Scientist: The most distinctive residue of this site is a proline, the middle of three in a row in a target loop beside a long helix. The target is a TonB C-terminal domain-containing protein from Accumulibacter sp., possibly just one domain of it.

Its sequence is: MQRFLDELEAQARTAPKPSLAQRSLAQAAELGRLQAQRDEQGLLMLERRPDSPPPDPFSLDLYLDGVVKRLNRSAAFVRNDPRSRGVRSAAVQFRINPNGSLKSFAVLNAGDQQDEIAFIRSVVERSIPFAAFPPDIDRAARSLGVTICIQPGRAGGFGFTRLPNGRAC

The starting design, an 82-residue minibinder, is: MRRRRRSRRERLAEFRRLRAEAERLLGGRPDLAEEAEAFDVIRRYFAWNYYFGADSPATAEIIDRALELMSRFLDELEAELS

The predicted pose of the binder on its target:
């Protein structure tokens, strides 16, 4: 047993020094661990796949803009529904699967809008599935969490907007 | 006296400076592909937390550590290329 451990230590001592790239990736893994610890303490925007760095933020921003556009198409389709007139300020919180289906969904900040909550839900359900994750997001994430704001329109409909980077509605 | 924390604007300015320096050192260098990939991973930790991280001290710490790591990476790379 001790001879085997001594051999392992000798091999480690004579191994080539890690390159700058190898050392830097090891330090980046520490960033990943800190991010995971932070994410365990709060609502995740990105539910990371193990051992994957995060996606390019431009790709993620583009994907989320597409989600908002699809939601607004659904809202526009029902603009003349009397129930659209009753919709007031609120938020929807999604978690989206890689295939574009919803993992979870909640309407927030809606006050006593029970009938409007059900109608908002139906509009969201008509928008699913969203587009599938593009490849770099799919490699990085098992799911994606987002909060999207609902605001009444001047003509009695409502719309969806996204605020940057986790800002509350 | 408390040390002044960098503002969000200052963090972005430093990131842009480091990205420009990385392009100067790594651009058009296929022989440095492993270094370019390592820098890109660190860059993505900065960018994700800057653009999508919750506004919290933990997020700010990750951003600042990513900037420090980017800076040290480029200093070491430049020294190796000298």
């Amino acid at each position: 047993m001790q001879r085997f451990l001594d051999e392992l230590e000798a091999q480690a001592r004579t191994a080539p020094k890690p390159s700058l790239a190898q050392r830097s990736l090891a330090q980046a893994a520490e960033l990943g661990r800190l991010q995971a610890q932070r994410d365990e303490q709060g609502l995740l925007m990105l539910e990371r796949r193990p051992d994957s760095p995060p996606p390019d933020p431009f790709s993620l921003d583009l994907y989320l803009d597409g989600v908002v556009k699809r939601l607004n198409r659904s809202a526009a389709f029902v603009r003349n529904d009397p129930r659209s007139r009753g919709v007031r300020s609120a938020a929807v919180q999604f978690r989206i699967n890689p295939n574009g289906s919803l993992k979870s969904f909640a309407v927030l900040n809606a006050g006593d809008q029970q009938d409007e909550i059900a109608f908002i839900r139906s509009v969201v359900e008509r928008s699913i599935p969203f587009a599938a994750f593009p490849p770099d997001i799919d490699r990085a994430a098992r799911s994606l969490g987002v909060t999207i704001c609902i605001q009444p329109g001047r003509a009695g409909g409502f719309g969806f907007t996204r605020l940057p980077n986790g800002r509350a509605c | 006296m408390r040390r002044r924390r960098r503002s969000r604007r200052e963090r972005l300015a430093e990131f842009r400076r480091l990205r420009a320096e990385a392009e100067r050192l790594l651009g058009g260098r296929p022989d440095l592909a492993e270094e370019a990939e390592a820098f890109d991973v660190i860059r993505r930790y900065f960018a994700w937390n800057y653009y999508f991280g919750a506004d919290s001290p933990a997020t700010a710490e990750i951003i600042d550590r990513a900037l420090e790591l980017m800076s040290r990476f480029l200093d070491e790379l430049e020294a190796e290329l000298s």

Colleague: That proline is Pro54. The binder's second helix lies against its loop, and both the second and third meet the target's long helix. All structures and binding effects here are computed estimates, untested by experiment.

Scientist: Take A47G, in the second helix, where binder Ala47 rests on target Pro57.

Colleague: It ranks about the same, so the start remains the running best. Glycine only grazes Pro57, which suggests that the alanine's methyl contributes little.

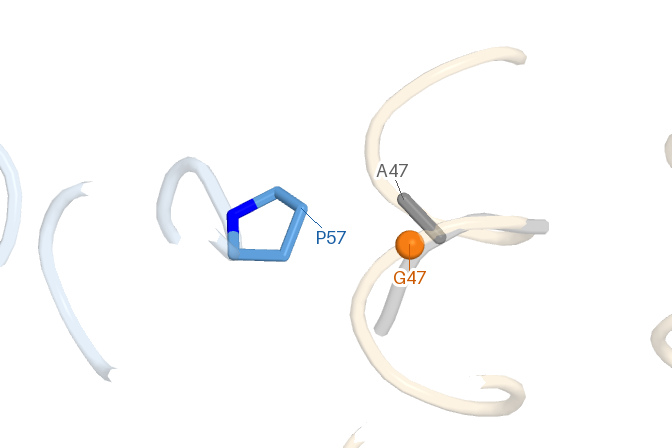
A47G near target Pro57, with the old side chain gray, the new one orange and target residues blue. The close-ups each come from a single predicted structure, whose polar contacts are dashed; the text goes by what most predictions agree on, which may be fewer bonds.

Scientist: What about I42L? Binder Ile42, in the same helix, just brushes target Ser24 and Ala28.

Colleague: The prediction comes out level, and the substitution is dropped. Leucine settles against Ala28, while binder Arg65 gains a salt bridge to target Glu30 and contact with Leu31. Extra contacts evidently need not improve a design.

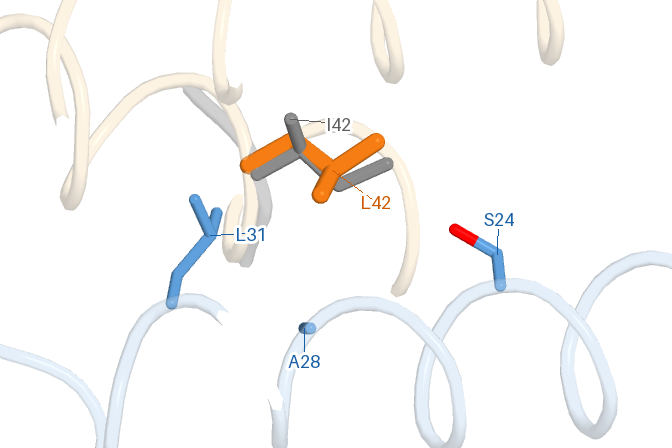
I42L with target Ser24, Ala28 and Leu31.

Scientist: And R8Q? Binder Arg8, in the first helix, has only a glancing contact with target Asn165.

Colleague: The rank is essentially unchanged, so Arg8 stays. Glutamine makes no lasting contact with the target, and the position seems peripheral.

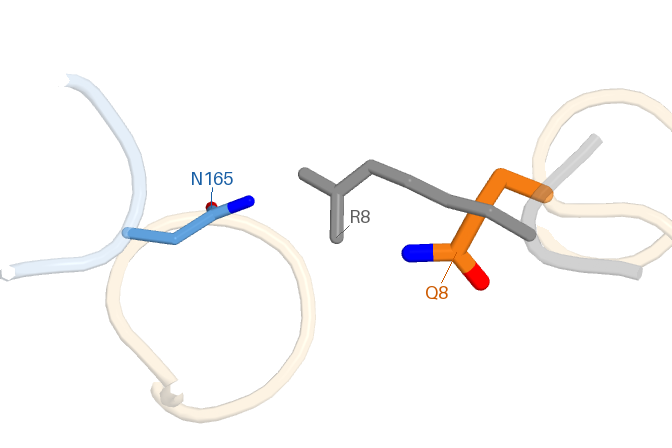
R8Q with target Asn165.

Scientist: How does W48H fare? Binder Trp48, in the second helix, lies against target Met45, Leu46, Pro54 and Leu60.

Colleague: It ranks better and becomes the running best. Histidine keeps Leu46 and Pro54 but gives up the others, and binder Tyr45 leaves target Ala28. A smaller, more polar ring may fit this spot more comfortably, though the lost contacts alone don't explain a gain.

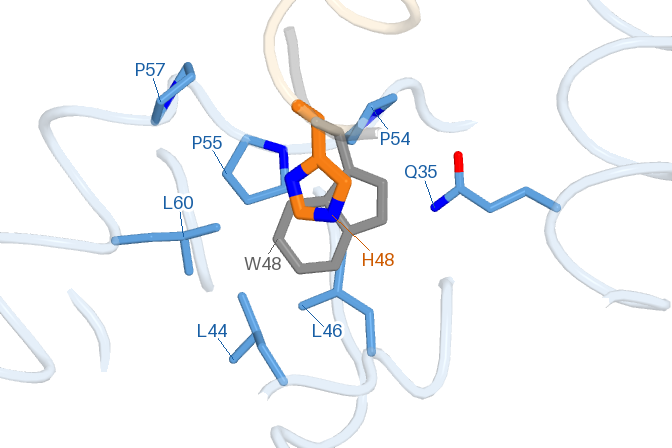
W48H with target residues including Leu46, Pro54 and Leu60.

Scientist: One turn along is F52N. In the running best, binder Phe52 touches target Leu44, Pro57, Leu60 and Asp61.

Colleague: This mutant underperforms in silico and is set aside. Asparagine reaches only Met45 and Leu60. Taking the aromatic ring off a largely nonpolar patch, with nothing to compensate, probably costs packing.

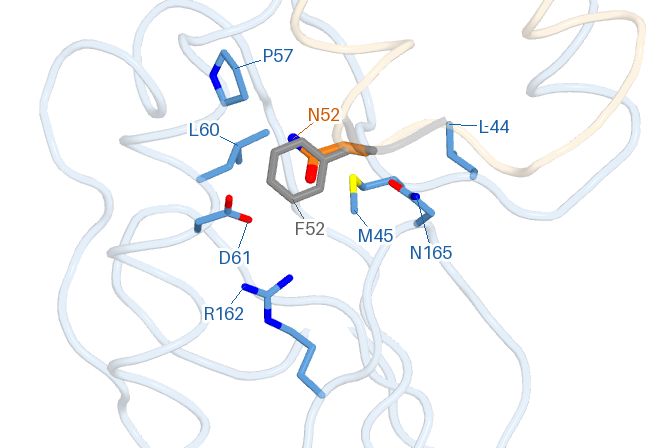
F52N with target residues including Leu44, Met45, Pro57, Leu60 and Asp61.

Scientist: What about E23A/F52N/G53L? Binder Glu23, in the first helix, has no stable target contact, Phe52 sits as before, and Gly53, in the following loop, skims target Arg38.

Colleague: Together they come out ahead in the prediction, and all three enter the running best. Ala23 stays clear of the target, Asn52 touches Met45, Pro57 and Leu60, and Leu53 leans on Met45. Binder Ala54 gains a backbone-to-backbone hydrogen bond with target Asn165, while binder Arg43 loses its salt bridge to target Asp56. Leucine may supply nonpolar contact that makes up for the missing ring, but neither G53L nor E23A appears alone, so the credit belongs to the combination.

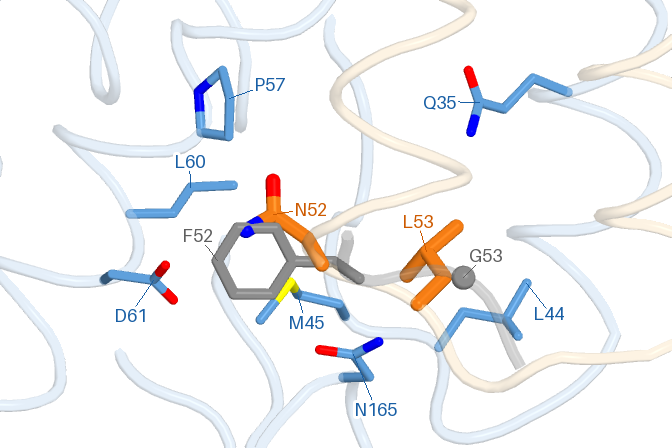
F52N/G53L with target residues including Met45, Pro57, Leu60 and Asn165.

Scientist: Next is E34D. Binder Glu34, in the second helix, makes only faint contact with target Ala21.

Colleague: It ranks far worse. Aspartate still grazes Ala21, but the binder shifts. Its Arg44 loses a salt bridge to target Asp136, and its Tyr45 gains target Gln35 while losing Pro53 and a hydrogen bond to Arg48. Aspartate favors helices less than glutamate does, which might matter, but the local contact doesn't explain so large a drop.

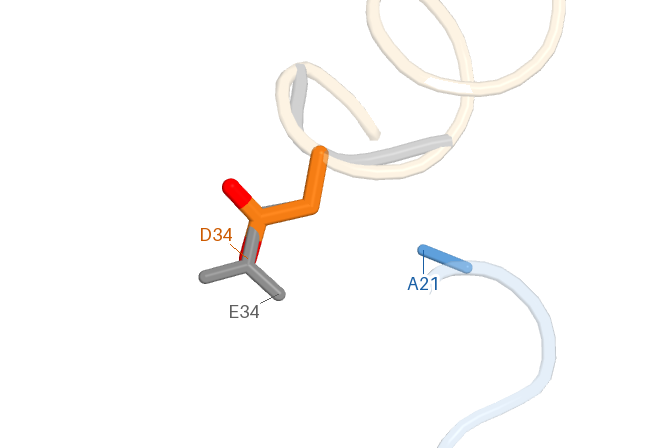
E34D near target Ala21, with the old binder laid onto the new pose.

Scientist: And S56D? Binder Ser56, in the loop before the third helix, holds no consistent target contact.

Colleague: The mutant falls far behind in the prediction. Aspartate merely brushes target Arg38, and the binder moves. Its Tyr45 gains target Gln35 and its Leu69 gains Ala28, but the same Arg44 and Tyr45 contacts vanish as with E34D. Serine may help shape the binder's own loop.

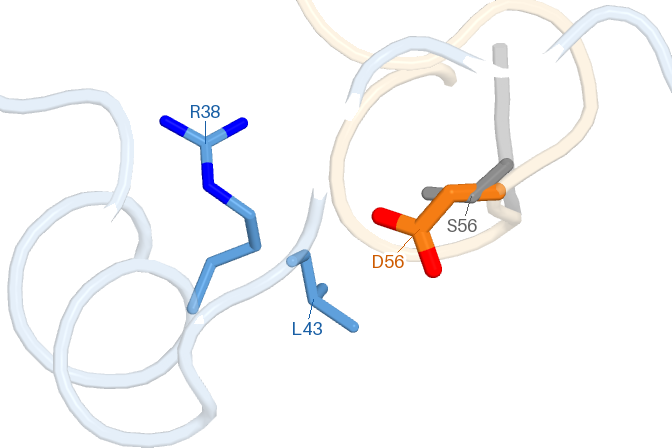
S56D near target Arg38 and Leu43, with the old binder laid onto the new pose.

Scientist: What happens with A58D? Binder Ala58, early in the third helix, sits against target Arg38.

Colleague: It ranks much lower. Aspartate touches Arg38 without forming a salt bridge, and the binder is displaced, again losing those Arg44 and Tyr45 contacts. Binder Leu12 now meets target Pro57 and Phe58, and binder Arg8 approaches the like-charged target Arg162. The spot may be too tight for a carboxylate, even beside an arginine.

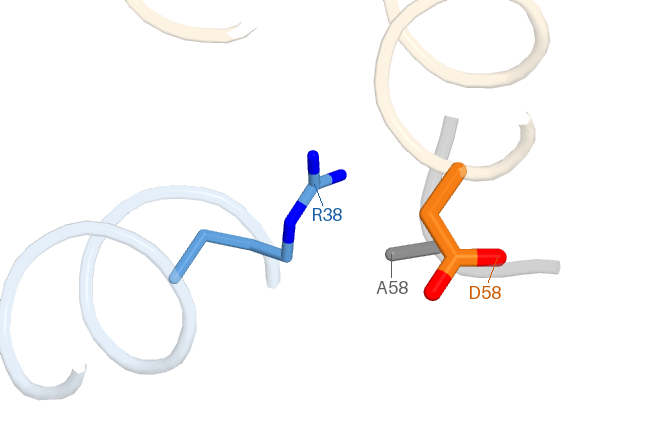
A58D with target Arg38.

Scientist: Consider E76I, farther along that helix. Binder Glu76 lies against target Leu20 and forms a salt bridge with Arg23.

Colleague: It underperforms badly in silico, and the model cannot place the binder reliably. Isoleucine cannot pair with Arg23, so the likely cost is a charged anchor at this end of the site.

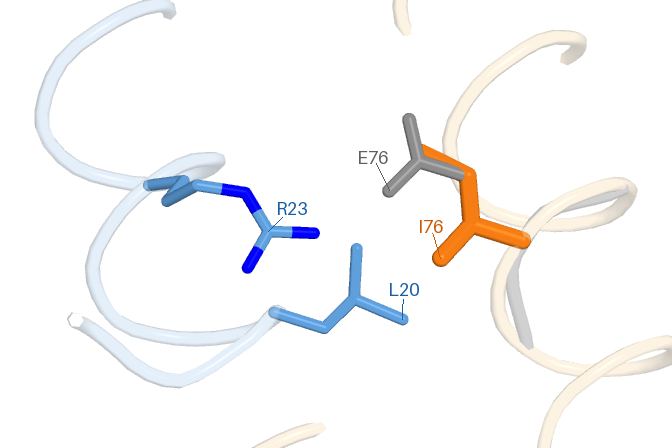
E76I near target Leu20 and Arg23, with the mutant laid onto the earlier design's pose.

Scientist: How about L69Y? Binder Leu69, midway along the third helix, contacts target Gln27 and Leu31.

Colleague: That comes out far behind in the prediction. Tyrosine keeps both neighbors and hydrogen-bonds to target Glu30, but the binder changes position. Its Val41 and Ile42 pick up target Ala28, and Ile42 also Ser24, while Arg44 and Tyr45 lose their hold on target Asp136, Arg48 and Pro53. The larger ring probably wedges the helices into a different fit.

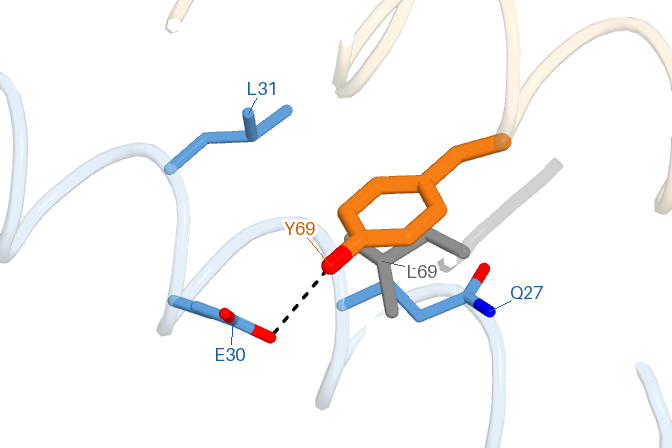
L69Y with target Gln27, Glu30 and Leu31.

Scientist: Now E34Q/A38I/Y45V, all in the second helix. Binder Glu34 grazes target Ala21, and Ala38 nestles against Ala21 and Leu25. Tyr45 spans target Leu31, Gly32, Pro53 and Pro54 and hydrogen-bonds to Arg48.

Colleague: The mutant ranks far lower, with no trustworthy binding arrangement. Valine lacks tyrosine's reach and hydroxyl, and isoleucine could crowd the alanine's niche, but the three effects can't be separated.

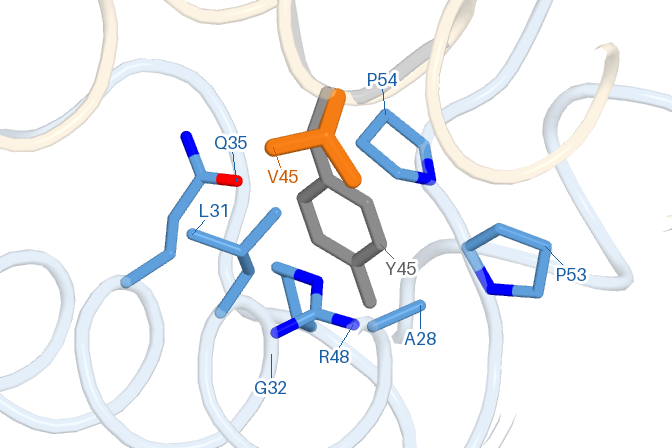
Y45V near target Leu31, Gly32, Arg48, Pro53 and Pro54, with the mutant laid onto the earlier design's pose.

Scientist: And V41M/Y45I/E80M? Binder Val41 touches target Leu25 and Pro53, Tyr45 sits as just described, and Glu80, near the binder's end, touches target Leu20.

Colleague: It ranks far worse than the running best. In a shifted pose, Met41 keeps only Leu25, Ile45 meets Ala28 and Leu31, and Met80 has no persistent contact. Binder Arg44, His48 and Asn52 lose target Asp136, Leu46 and Pro57 respectively, while the first helix moves toward target Pro57, Arg162 and Asn165. Losing the grip on the proline loop is a plausible cause, though no one substitution can be blamed.

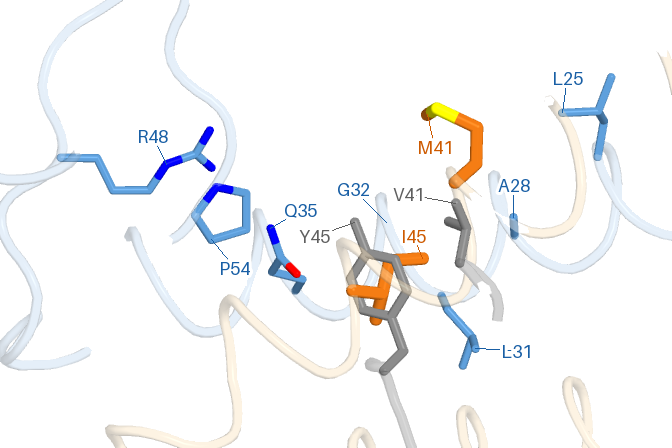
V41M/Y45I with target residues including Leu25, Ala28, Leu31 and Pro54.

Scientist: What does A54P do? Binder Ala54, in the loop after the second helix, shares a backbone hydrogen bond with target Asn165.

Colleague: It outperforms the running best in silico and takes its place. Proline rests on target Gly166. Binder Tyr51 now makes a backbone hydrogen bond to Asn165, and binder Arg65 forms a salt bridge with target Glu30. Proline restricts the backbone, so it may hold the loop in a suitable shape.

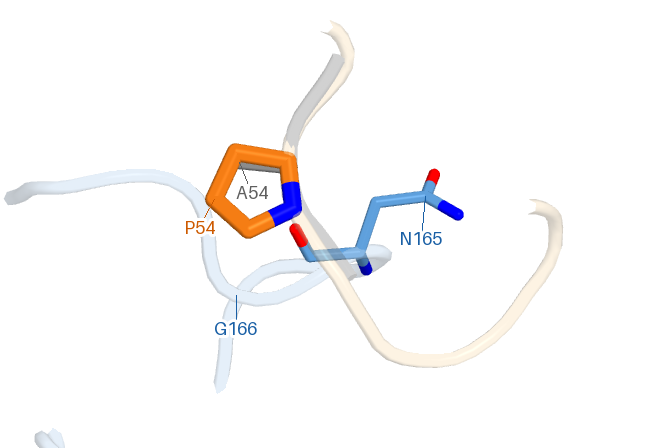
A54P with target Asn165 and Gly166.

Scientist: Then Y45R/A58V/F73V. Binder Tyr45 now touches target Gln35 along with its earlier partners, Ala58 adjoins target Arg38, and Phe73, in the third helix, covers target Leu20 and Ser24.

Colleague: This ranks much worse, and no dependable pose emerges. Arginine would bring positive charge near target Arg48, valine adds bulk at position 58, and position 73 loses its ring. Any of these could contribute.

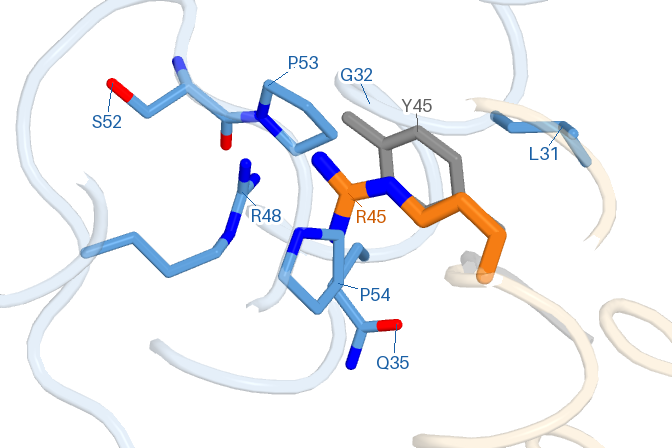
Y45R near target Leu31, Gln35, Arg48, Pro53 and Pro54, with the mutant laid onto the earlier design's pose.

Scientist: Which design is best overall?

Colleague: The one carrying E23A/W48H/F52N/G53L/A54P. It ranks far higher than the start, and its interface is predicted with confidence.

Its sequence is: MRRRRRSRRERLAEFRRLRAEAARLLGGRPDLAEEAEAFDVIRRYFAHNYYNLPDSPATAEIIDRALELMSRFLDELEAELS

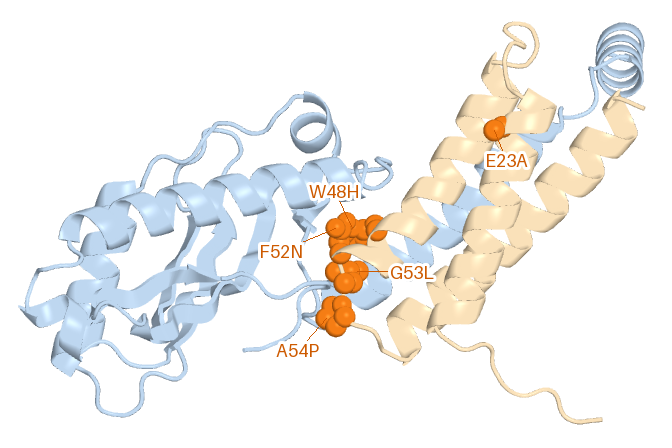
The final complex, target pale blue and binder pale orange, with side chains that differ from the start as orange spheres.

Scientist: So what does this target want from a binder?

Colleague: The predictions favor a tyrosine at binder position 45, bridging the target's long helix and proline loop and hydrogen-bonding to its Arg48, though every replacement comes with other substitutions. They favor histidine over tryptophan at 48 and proline at 54. Asn52 is favored only in company with Leu53 and Ala23.

Along the target helix, the modeled interface uses the binder's small Ala38 and Ala58 and nonpolar Val41, Ile62, Leu69, Phe73 and Leu77. Binder Arg43, Arg44, Arg65 and Glu76 pair with target Asp56, Asp136, Glu30 and Arg23 respectively.

The predictions argue against aspartate at binder positions 34, 56 and 58, tyrosine at 69 and isoleucine at 76. They also disfavor gaining a local contact at the cost of the pose that seats Arg44 and Tyr45 against the proline loop.